Client: An arginine on one of my target's helices faces a pair of aspartates on my 68-residue minibinder. The target is a probable redox protein of the C_GCAxxG_C_C family from Desulfoluna, possibly just one domain.

Target sequence: MEHLTTGTETIKGENMTTTTRVTVAMDLLQAGYSCSEALVLAYADDLQLDSSLALKLASGFAGGMGDRYGTCGVMTAACLVIGLVAGPDEISNPASRNRVRGLVAAFREGFAADHGALACGDLNGGFDPASQEGKVAIRAGGRVQRLVARAVQRLDALLDRP

Starting binder: SEEERRRRVEELLSALREKRRRLREARAGSSPESARAAAEALEELSELVLDALDFPDEDQDYILPEIF

Structure prediction before any mutation:
Amino acid sequence: MEHLTTGTETIKGENMTTTTRVTVAMDLLQAGYSCSEALVLAYADDLQLDSSLALKLASGFAGGMGDRYGTCGVMTAACLVIGLVAGPDEISNPASRNRVRGLVAAFREGFAADHGALACGDLNGGFDPASQEGKVAIRAGGRVQRLVARAVQRLDALLDRP
Amino acid sequence: SEEERRRRVEELLSALREKRRRLREARAGSSPESARAAAEALEELSELVLDALDFPDEDQDYILPEIF
Repeated sequence: MEHLTTGTETIKGENMTTTTRVTVAMDLLQAGYSCSEALVLAYADDLQLDSSLALKLASGFAGGMGDRYGTCGVMTAACLVIGLVAGPDEISNPASRNRVRGLVAAFREGFAADHGALACGDLNGGFDPASQEGKVAIRAGGRVQRLVARAVQRLDALLDRP
Repeated sequence: SEEERRRRVEELLSALREKRRRLREARAGSSPESARAAAEALEELSELVLDALDFPDEDQDYILPEIF
């Protein structure tokens, strides 16, 4: 079985299945990581991305970009994952840039179809992500878990991962 | 029926709670045996998570928060 070699390499034998990746992401959410952090971290080992770097990159998207009802951190973290898998290694790579944009558009369409919205405020059940009470309610309600689980399923299907 | 679906959900939750408990116990250890037990428990839990993902969305909202 040949490994795939593009601008981003995946080392054979280190790929998680979709189900295991969902489980890892759920474990990370339970440990207190945000939705954006859990999603990127769930891919970090497969992508040979340092976990500290993954955490730093994902952290700014938490709570709809700083608890302000912006674009869902799952959506933005999925963009990071797509870029890590299919993104350009060089500045002048229009084919890779066009592929990434197409993959993001397809993921965004599926995300909207699954959940009916793109913004954190529309997806969190009406709770305030900037308040402590709201953060507790959002995490207790299962919506974050489903958002992350569905995103992993869509990303893996979209990126031809097992 | 709705009653049958609810029974299936409760059976899944019972299994998930058992596997979650085993994972937590294995992680409390620091030996190679504990690490192997944690990996096995995570794999078993992952199989049950796959089952949960096949339920309708409202059931998933009920099940997924309980996995860990």

Consultant: That is target R146, opposite binder D57 and D61 on helix 3, while binder helix 2 lies against target T19 and T23. Every structure and binding effect here is computed, not measured. Swaps are always in the binder, and we compare each candidate with the reference, the best design so far.

Client: Binder S46 touches target T19 and hydrogen-bonds to T23, D57 forms salt bridges with target R146 and R150, and Q60 rests on R146. Does S46M/D57K/Q60W make a better or a worse binder?

Consultant: A worse one, by prediction, with no reliable pose. Lysine beside arginines may be repelled, and methionine cannot replace serine's hydroxyl, but the swaps can't be judged separately.

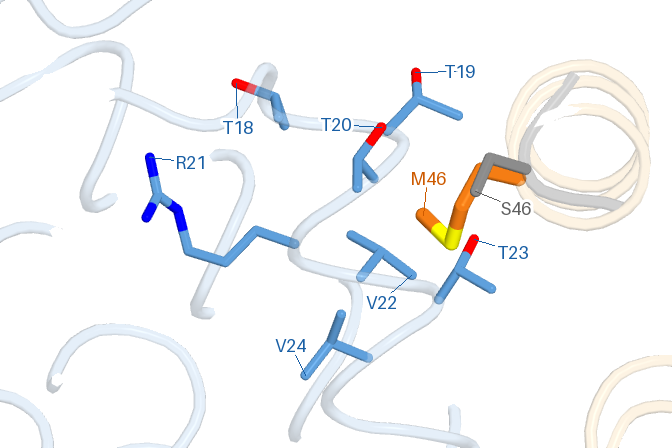
S46M overlaid on the earlier pose near target T19 and T23, with the old side chain gray, the new one orange and target residues blue. Here and below, any dashes link polar atoms that lie close in one sampled model; the description keeps to bonds found in a majority of the models.

Client: Binder L50 grazes target T19, and P65 sits against target G142. What is the net effect of L50E/P65G?

Consultant: A large predicted gain, so this becomes the reference. E50 packs against target T19 and hydrogen-bonds to it, while G65 only skims the loop around target G142. Binder D61 now meets that glycine, and R24 bonds to target Q30. Glutamate can accept threonine's hydroxyl hydrogen, and losing proline may let helix 3 settle; either could be responsible.

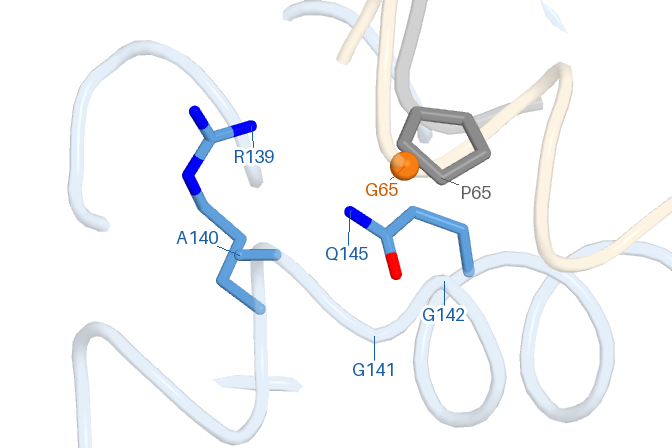
P65G beside target R139, A140, G142 and Q145.

Client: Binder V49 lightly touches target V22 and T23, and D57 pairs with target R146 and R150. Is V49T/D57I an upgrade?

Consultant: No, it's a steep predicted downgrade. T49 keeps the same faint contacts. I57 still leans on target R146 but forms no salt bridges, and binder D61 loses its bridge to target R143. The missing charge is my suspect, though it isn't isolated.

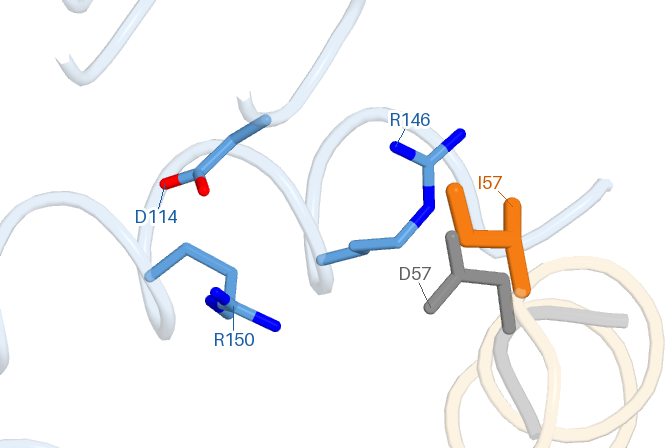
D57I with target D114, R146 and R150.

Client: Binder R24 hydrogen-bonds to target Q30, and L42 lies on target T20 and T23. What's the effect of R24Q/L42I?

Consultant: Neutral, as modelled, so the reference stays. Q24 has no lasting target contact and I42 only brushes the threonines, suggesting some slack at both positions.

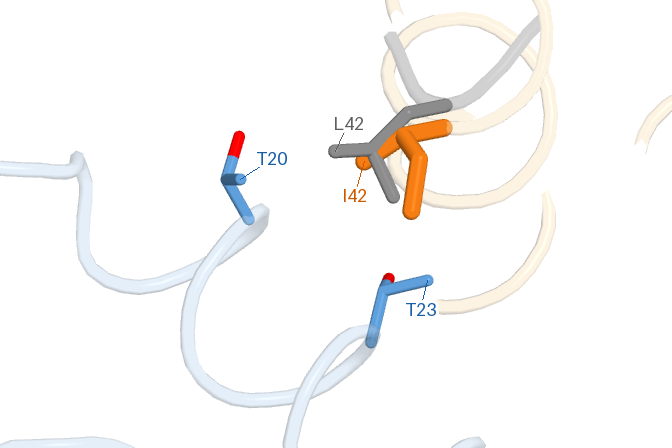
L42I next to target T20 and T23.

Client: Again, binder R24 bonds to target Q30, and S46 to target T23. Is R24L/S46H worse at binding?

Consultant: Yes, far worse in the prediction, without a dependable pose. Since the Q30 bond seemed expendable, I suspect histidine is too large for serine's place.

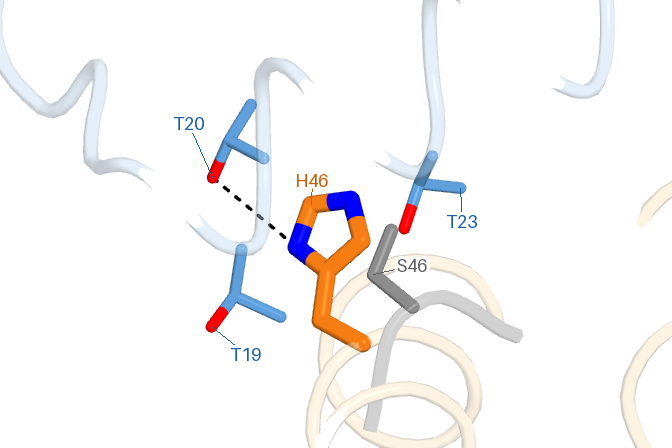
S46H near target T19, T20 and T23.

Client: Binder R20 just reaches target Q30, and D51 has no regular partner. Does R20M/D51E give a better or a worse binder?

Consultant: Neither; predicted binding stays comparable, and we keep the reference. M20 grazes target D27 and Q30, and E51 stays unengaged. Both seem peripheral.

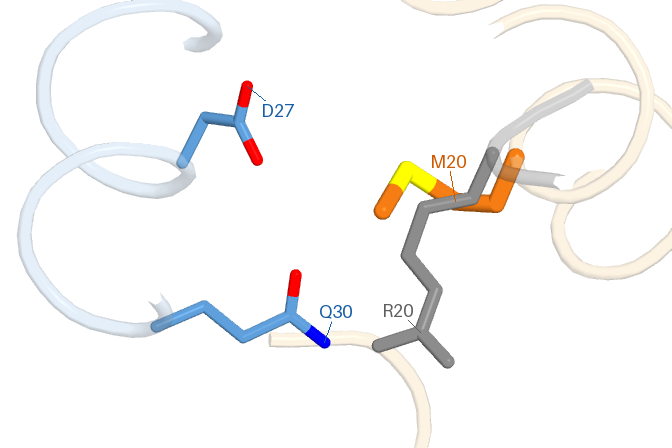
R20M with target D27 and Q30.

Client: Binder L53 rests on target A149, and D57 bridges to target R146 and R150. F68 lies on target M26, with a backbone hydrogen bond to R139. What is the net effect of L53I/D57S/F68M?

Consultant: A heavy computed loss, and no trustworthy placement. Removing the acid at 57 again accompanies a decline, but the reshaped side chains at 53 and 68 could contribute.

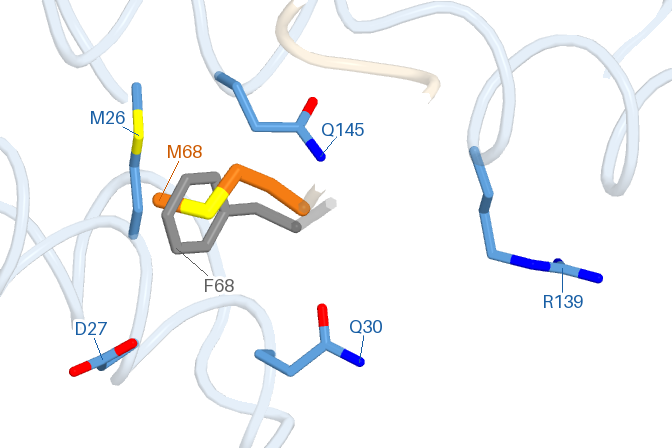
F68M among target M26, D27, Q30, R139 and Q145.

Client: Binder L64 packs against target Q145 and R146. Is L64F an upgrade?

Consultant: Yes, it's a predicted upgrade and our new reference. F64 keeps those partners and also reaches target M26, as binder V49 now does, though L53 loosens from target A149. The larger ring probably fills the space between the target helices, and methionine is a good partner for aromatics.

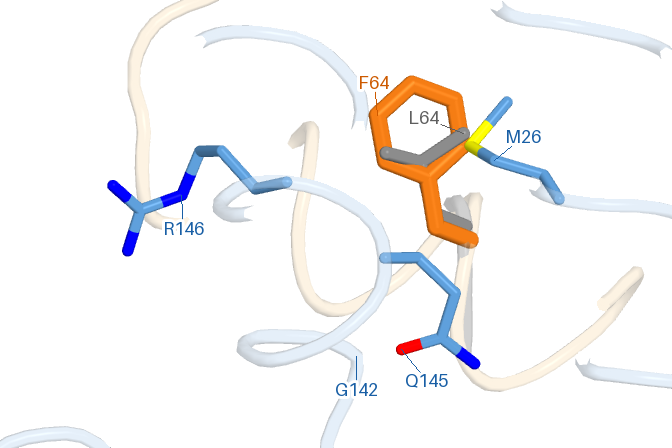
L64F with target M26, G142, Q145 and R146.

Client: Binder S46 still meets target T19 and T23. F68 lies on target M26 and D27, with backbone bonds to R139 and Q145. What does S46H/F68Y do?

Consultant: Negative, and strongly so in the prediction, which finds no convincing pose. Histidine at 46 again suggests crowding, though tyrosine's added hydroxyl may matter too.

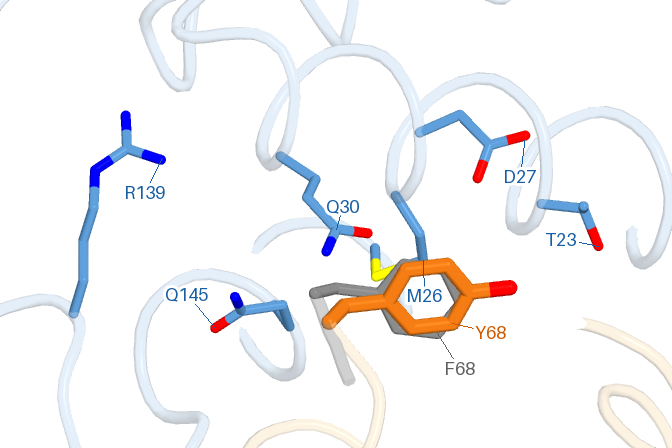
F68Y near target M26, D27, R139 and Q145.

Client: Binder A39 makes no consistent contact, and L53 skims target A149 and Q153. Is A39L/L53R worse at binding?

Consultant: Yes, it's expected to be much worse, with its placement uncertain. R53 would bring positive charge near target R146 and R150, a plausible cause, although L39 can't be excused.

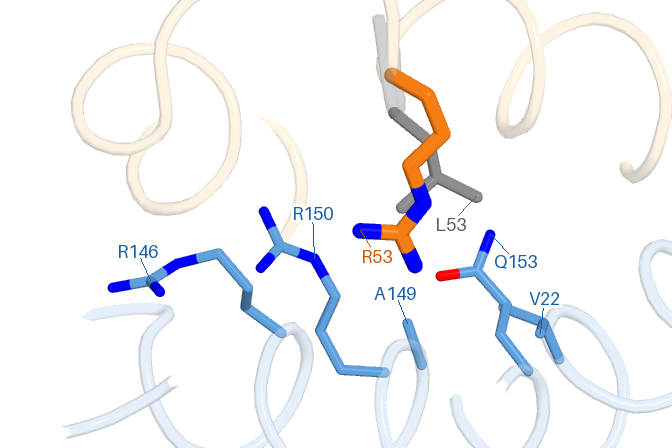
L53R overlaid on the earlier pose near target R146, A149, R150 and Q153.

Client: Binder F68 has its ring on target M26 and D27. Does F68Q alone make a better or a worse binder?

Consultant: A far worse one, as computed. Q68 hydrogen-bonds to target Q145 and the backbone of R139 and A140, but leaves M26 and D27. In this reference, those bonds apparently don't repay the lost packing.

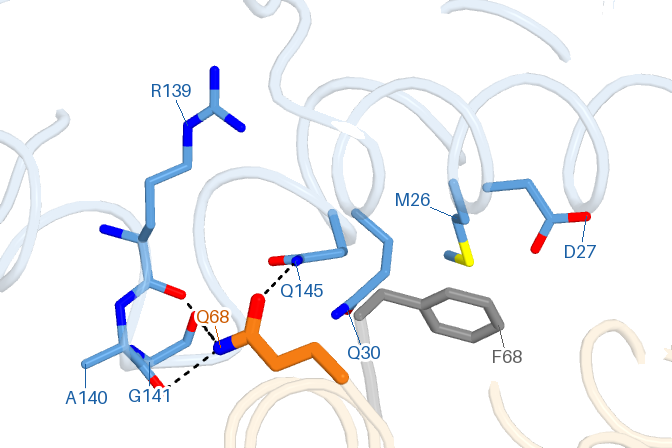
F68Q with target M26, D27, R139, A140 and Q145.

Client: Binder L45 lies against target T23. What is the net effect of L45Y?

Consultant: A large predicted loss, with no credible pose. Tyrosine may be too bulky for the way this reference sits, but there are no contacts to confirm that.

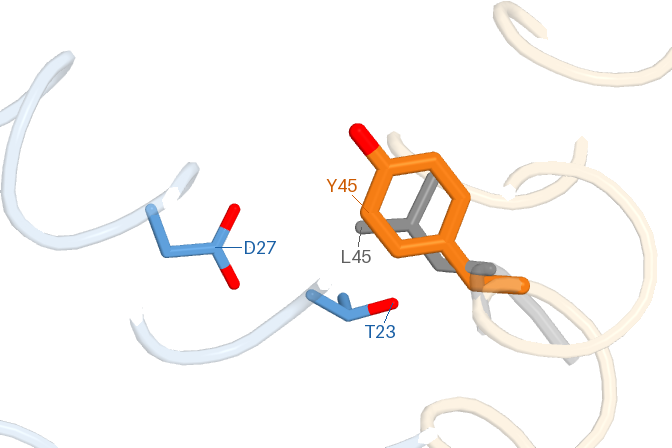
L45Y beside target T23 and D27.

Client: Binder E43 has no stable partner, D61 touches target G142 and bridges to R143 and R146, and F64 contacts target M26, Q145 and R146. Is E43S/D61T/F64M an upgrade?

Consultant: No, it's a major downgrade in the model. S43 stays unengaged, T61 keeps only target G142, and M64 only target Q145. Losing the salt bridges and the ring's packing probably explains it, in unknown shares.

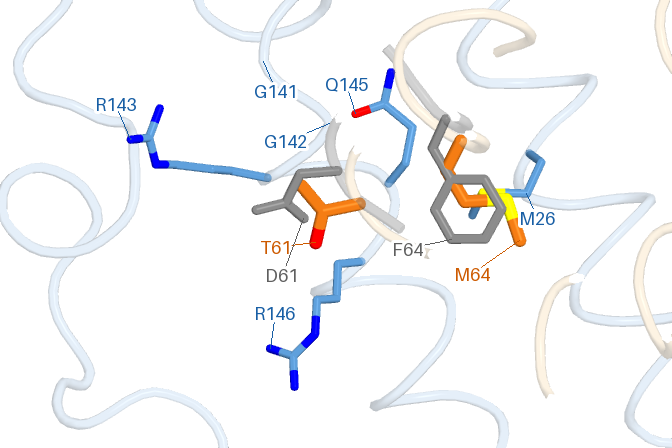
D61T/F64M with target M26, G142, R143, Q145 and R146.

Client: Binder E40 makes no lasting contact with the target. What's the effect of E40N?

Consultant: Neutral, by prediction. N40 finds no partner either, so this charge seems dispensable. The reference stands.

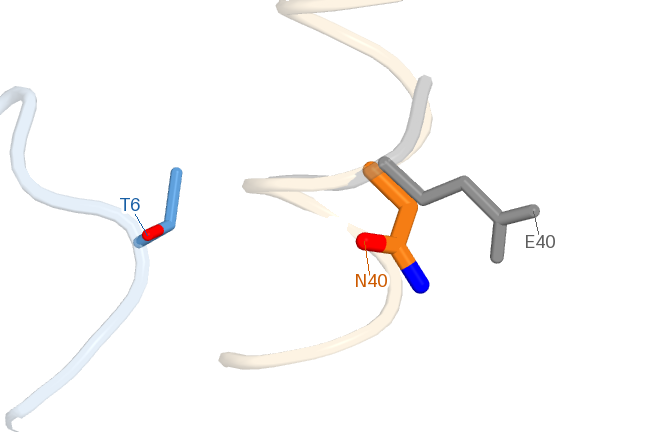
E40N with target T6.

Client: With binder E40 unengaged and S46 against target T19 and T23, is E40V/S46Y worse at binding?

Consultant: Yes, predicted to be far worse, and no pose is convincing. Position 40 tolerated asparagine, so I lean toward crowding by tyrosine, though valine isn't tested alone.

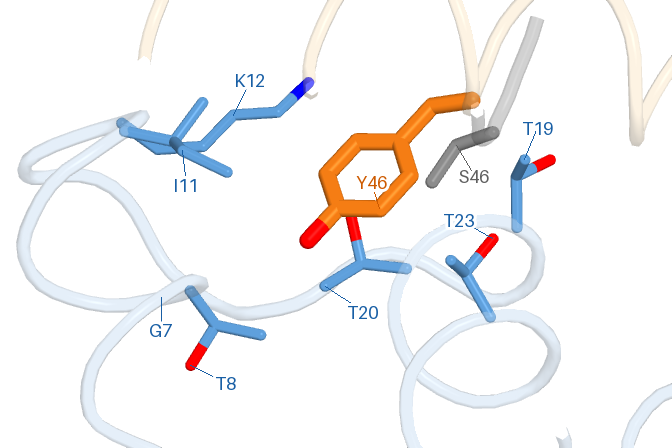
S46Y near target T8, T19, T20 and T23.

Client: Binder L23 grazes target D27, L45 lies on target T23, and F68 on target M26 and D27. Does L23R/L45Y/F68Q make a better or a worse binder?

Consultant: A better one, by prediction, and it becomes the reference. The pose shifts. R23 forms salt bridges with target E9 and D27, and binder R27 leaves D27 for E9. Y45 packs on target T23, while Q68 bonds to target Q145 and the backbone of R139, A140 and G141. L45Y and F68Q each fare badly alone, so context matters. Arginine may anchor a pose that accommodates them, but L23R is never tested by itself.

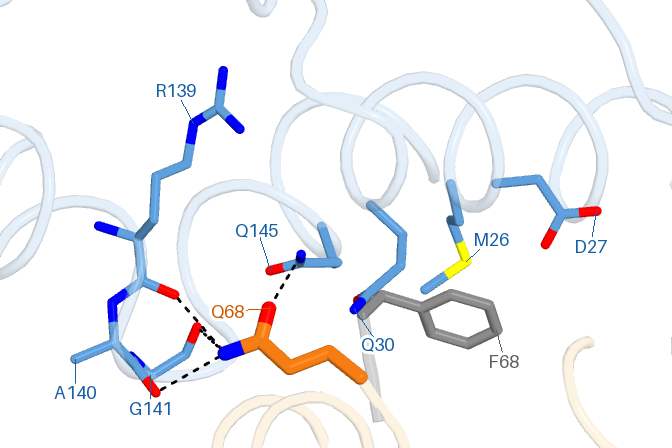
F68Q with target R139, A140, G141 and Q145.

Client: Binder R23 bridges to target E9 and D27, while R27 touches target T6 and bridges to E9. What is the net effect of R23Y/R27K?

Consultant: A net loss in predicted binding. Y23 only brushes target T8 and D27, and K27 pairs with D27. Neither holds target E9, and binder L42 loses touch with it too, which likely explains the decline.

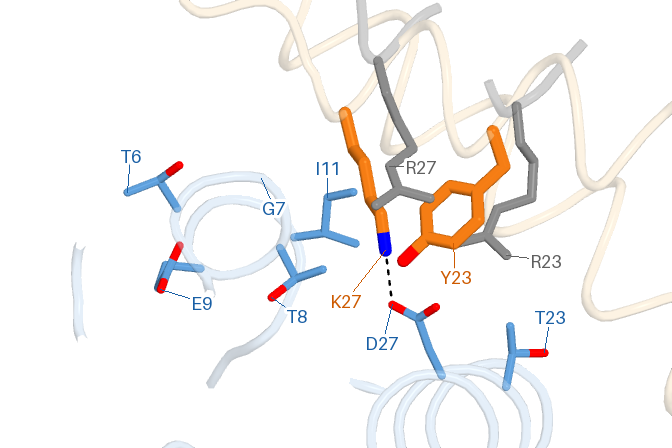
R23Y/R27K near target T6, T8, E9 and D27.

Client: Which design comes out best overall?

Consultant: The one carrying L23R/L45Y/L50E/L64F/P65G/F68Q, predicted to bind far better than the start, with a confidently modelled interface.

Final binder: SEEERRRRVEELLSALREKRRRRREARAGSSPESARAAAEALEEYSELVEDALDFPDEDQDYIFGEIQ

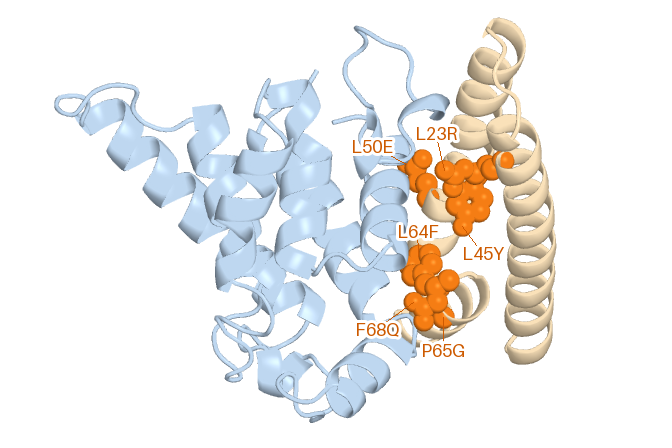
The whole final complex, with the target pale blue, the binder pale orange and side chains that differ from the start as orange spheres.

Client: So what does this target want from a binder?

Consultant: The predictions favor matched charges around a packed center: acids at binder 57 and 61 facing target R146, and arginines at binder 23 and 27 facing the acidic patch of target E9 and D27. Between them, phenylalanine at binder 64 reaches target M26, the clearest gain from a single swap, with nonpolar L42, V49 and L53 lining helix 2. Small, hydrogen-bonding S46 suits target T19 and T23, and binder E50 and G65 are favored as a pair.

The predictions argue against bulk at binder 46, positive charge at 53 or 57, and removing the helix 3 acids, though all that evidence comes from combined swaps. Binder Y45 and Q68 are favored only together with R23 in the shifted pose; without that combination, keep leucine and phenylalanine there.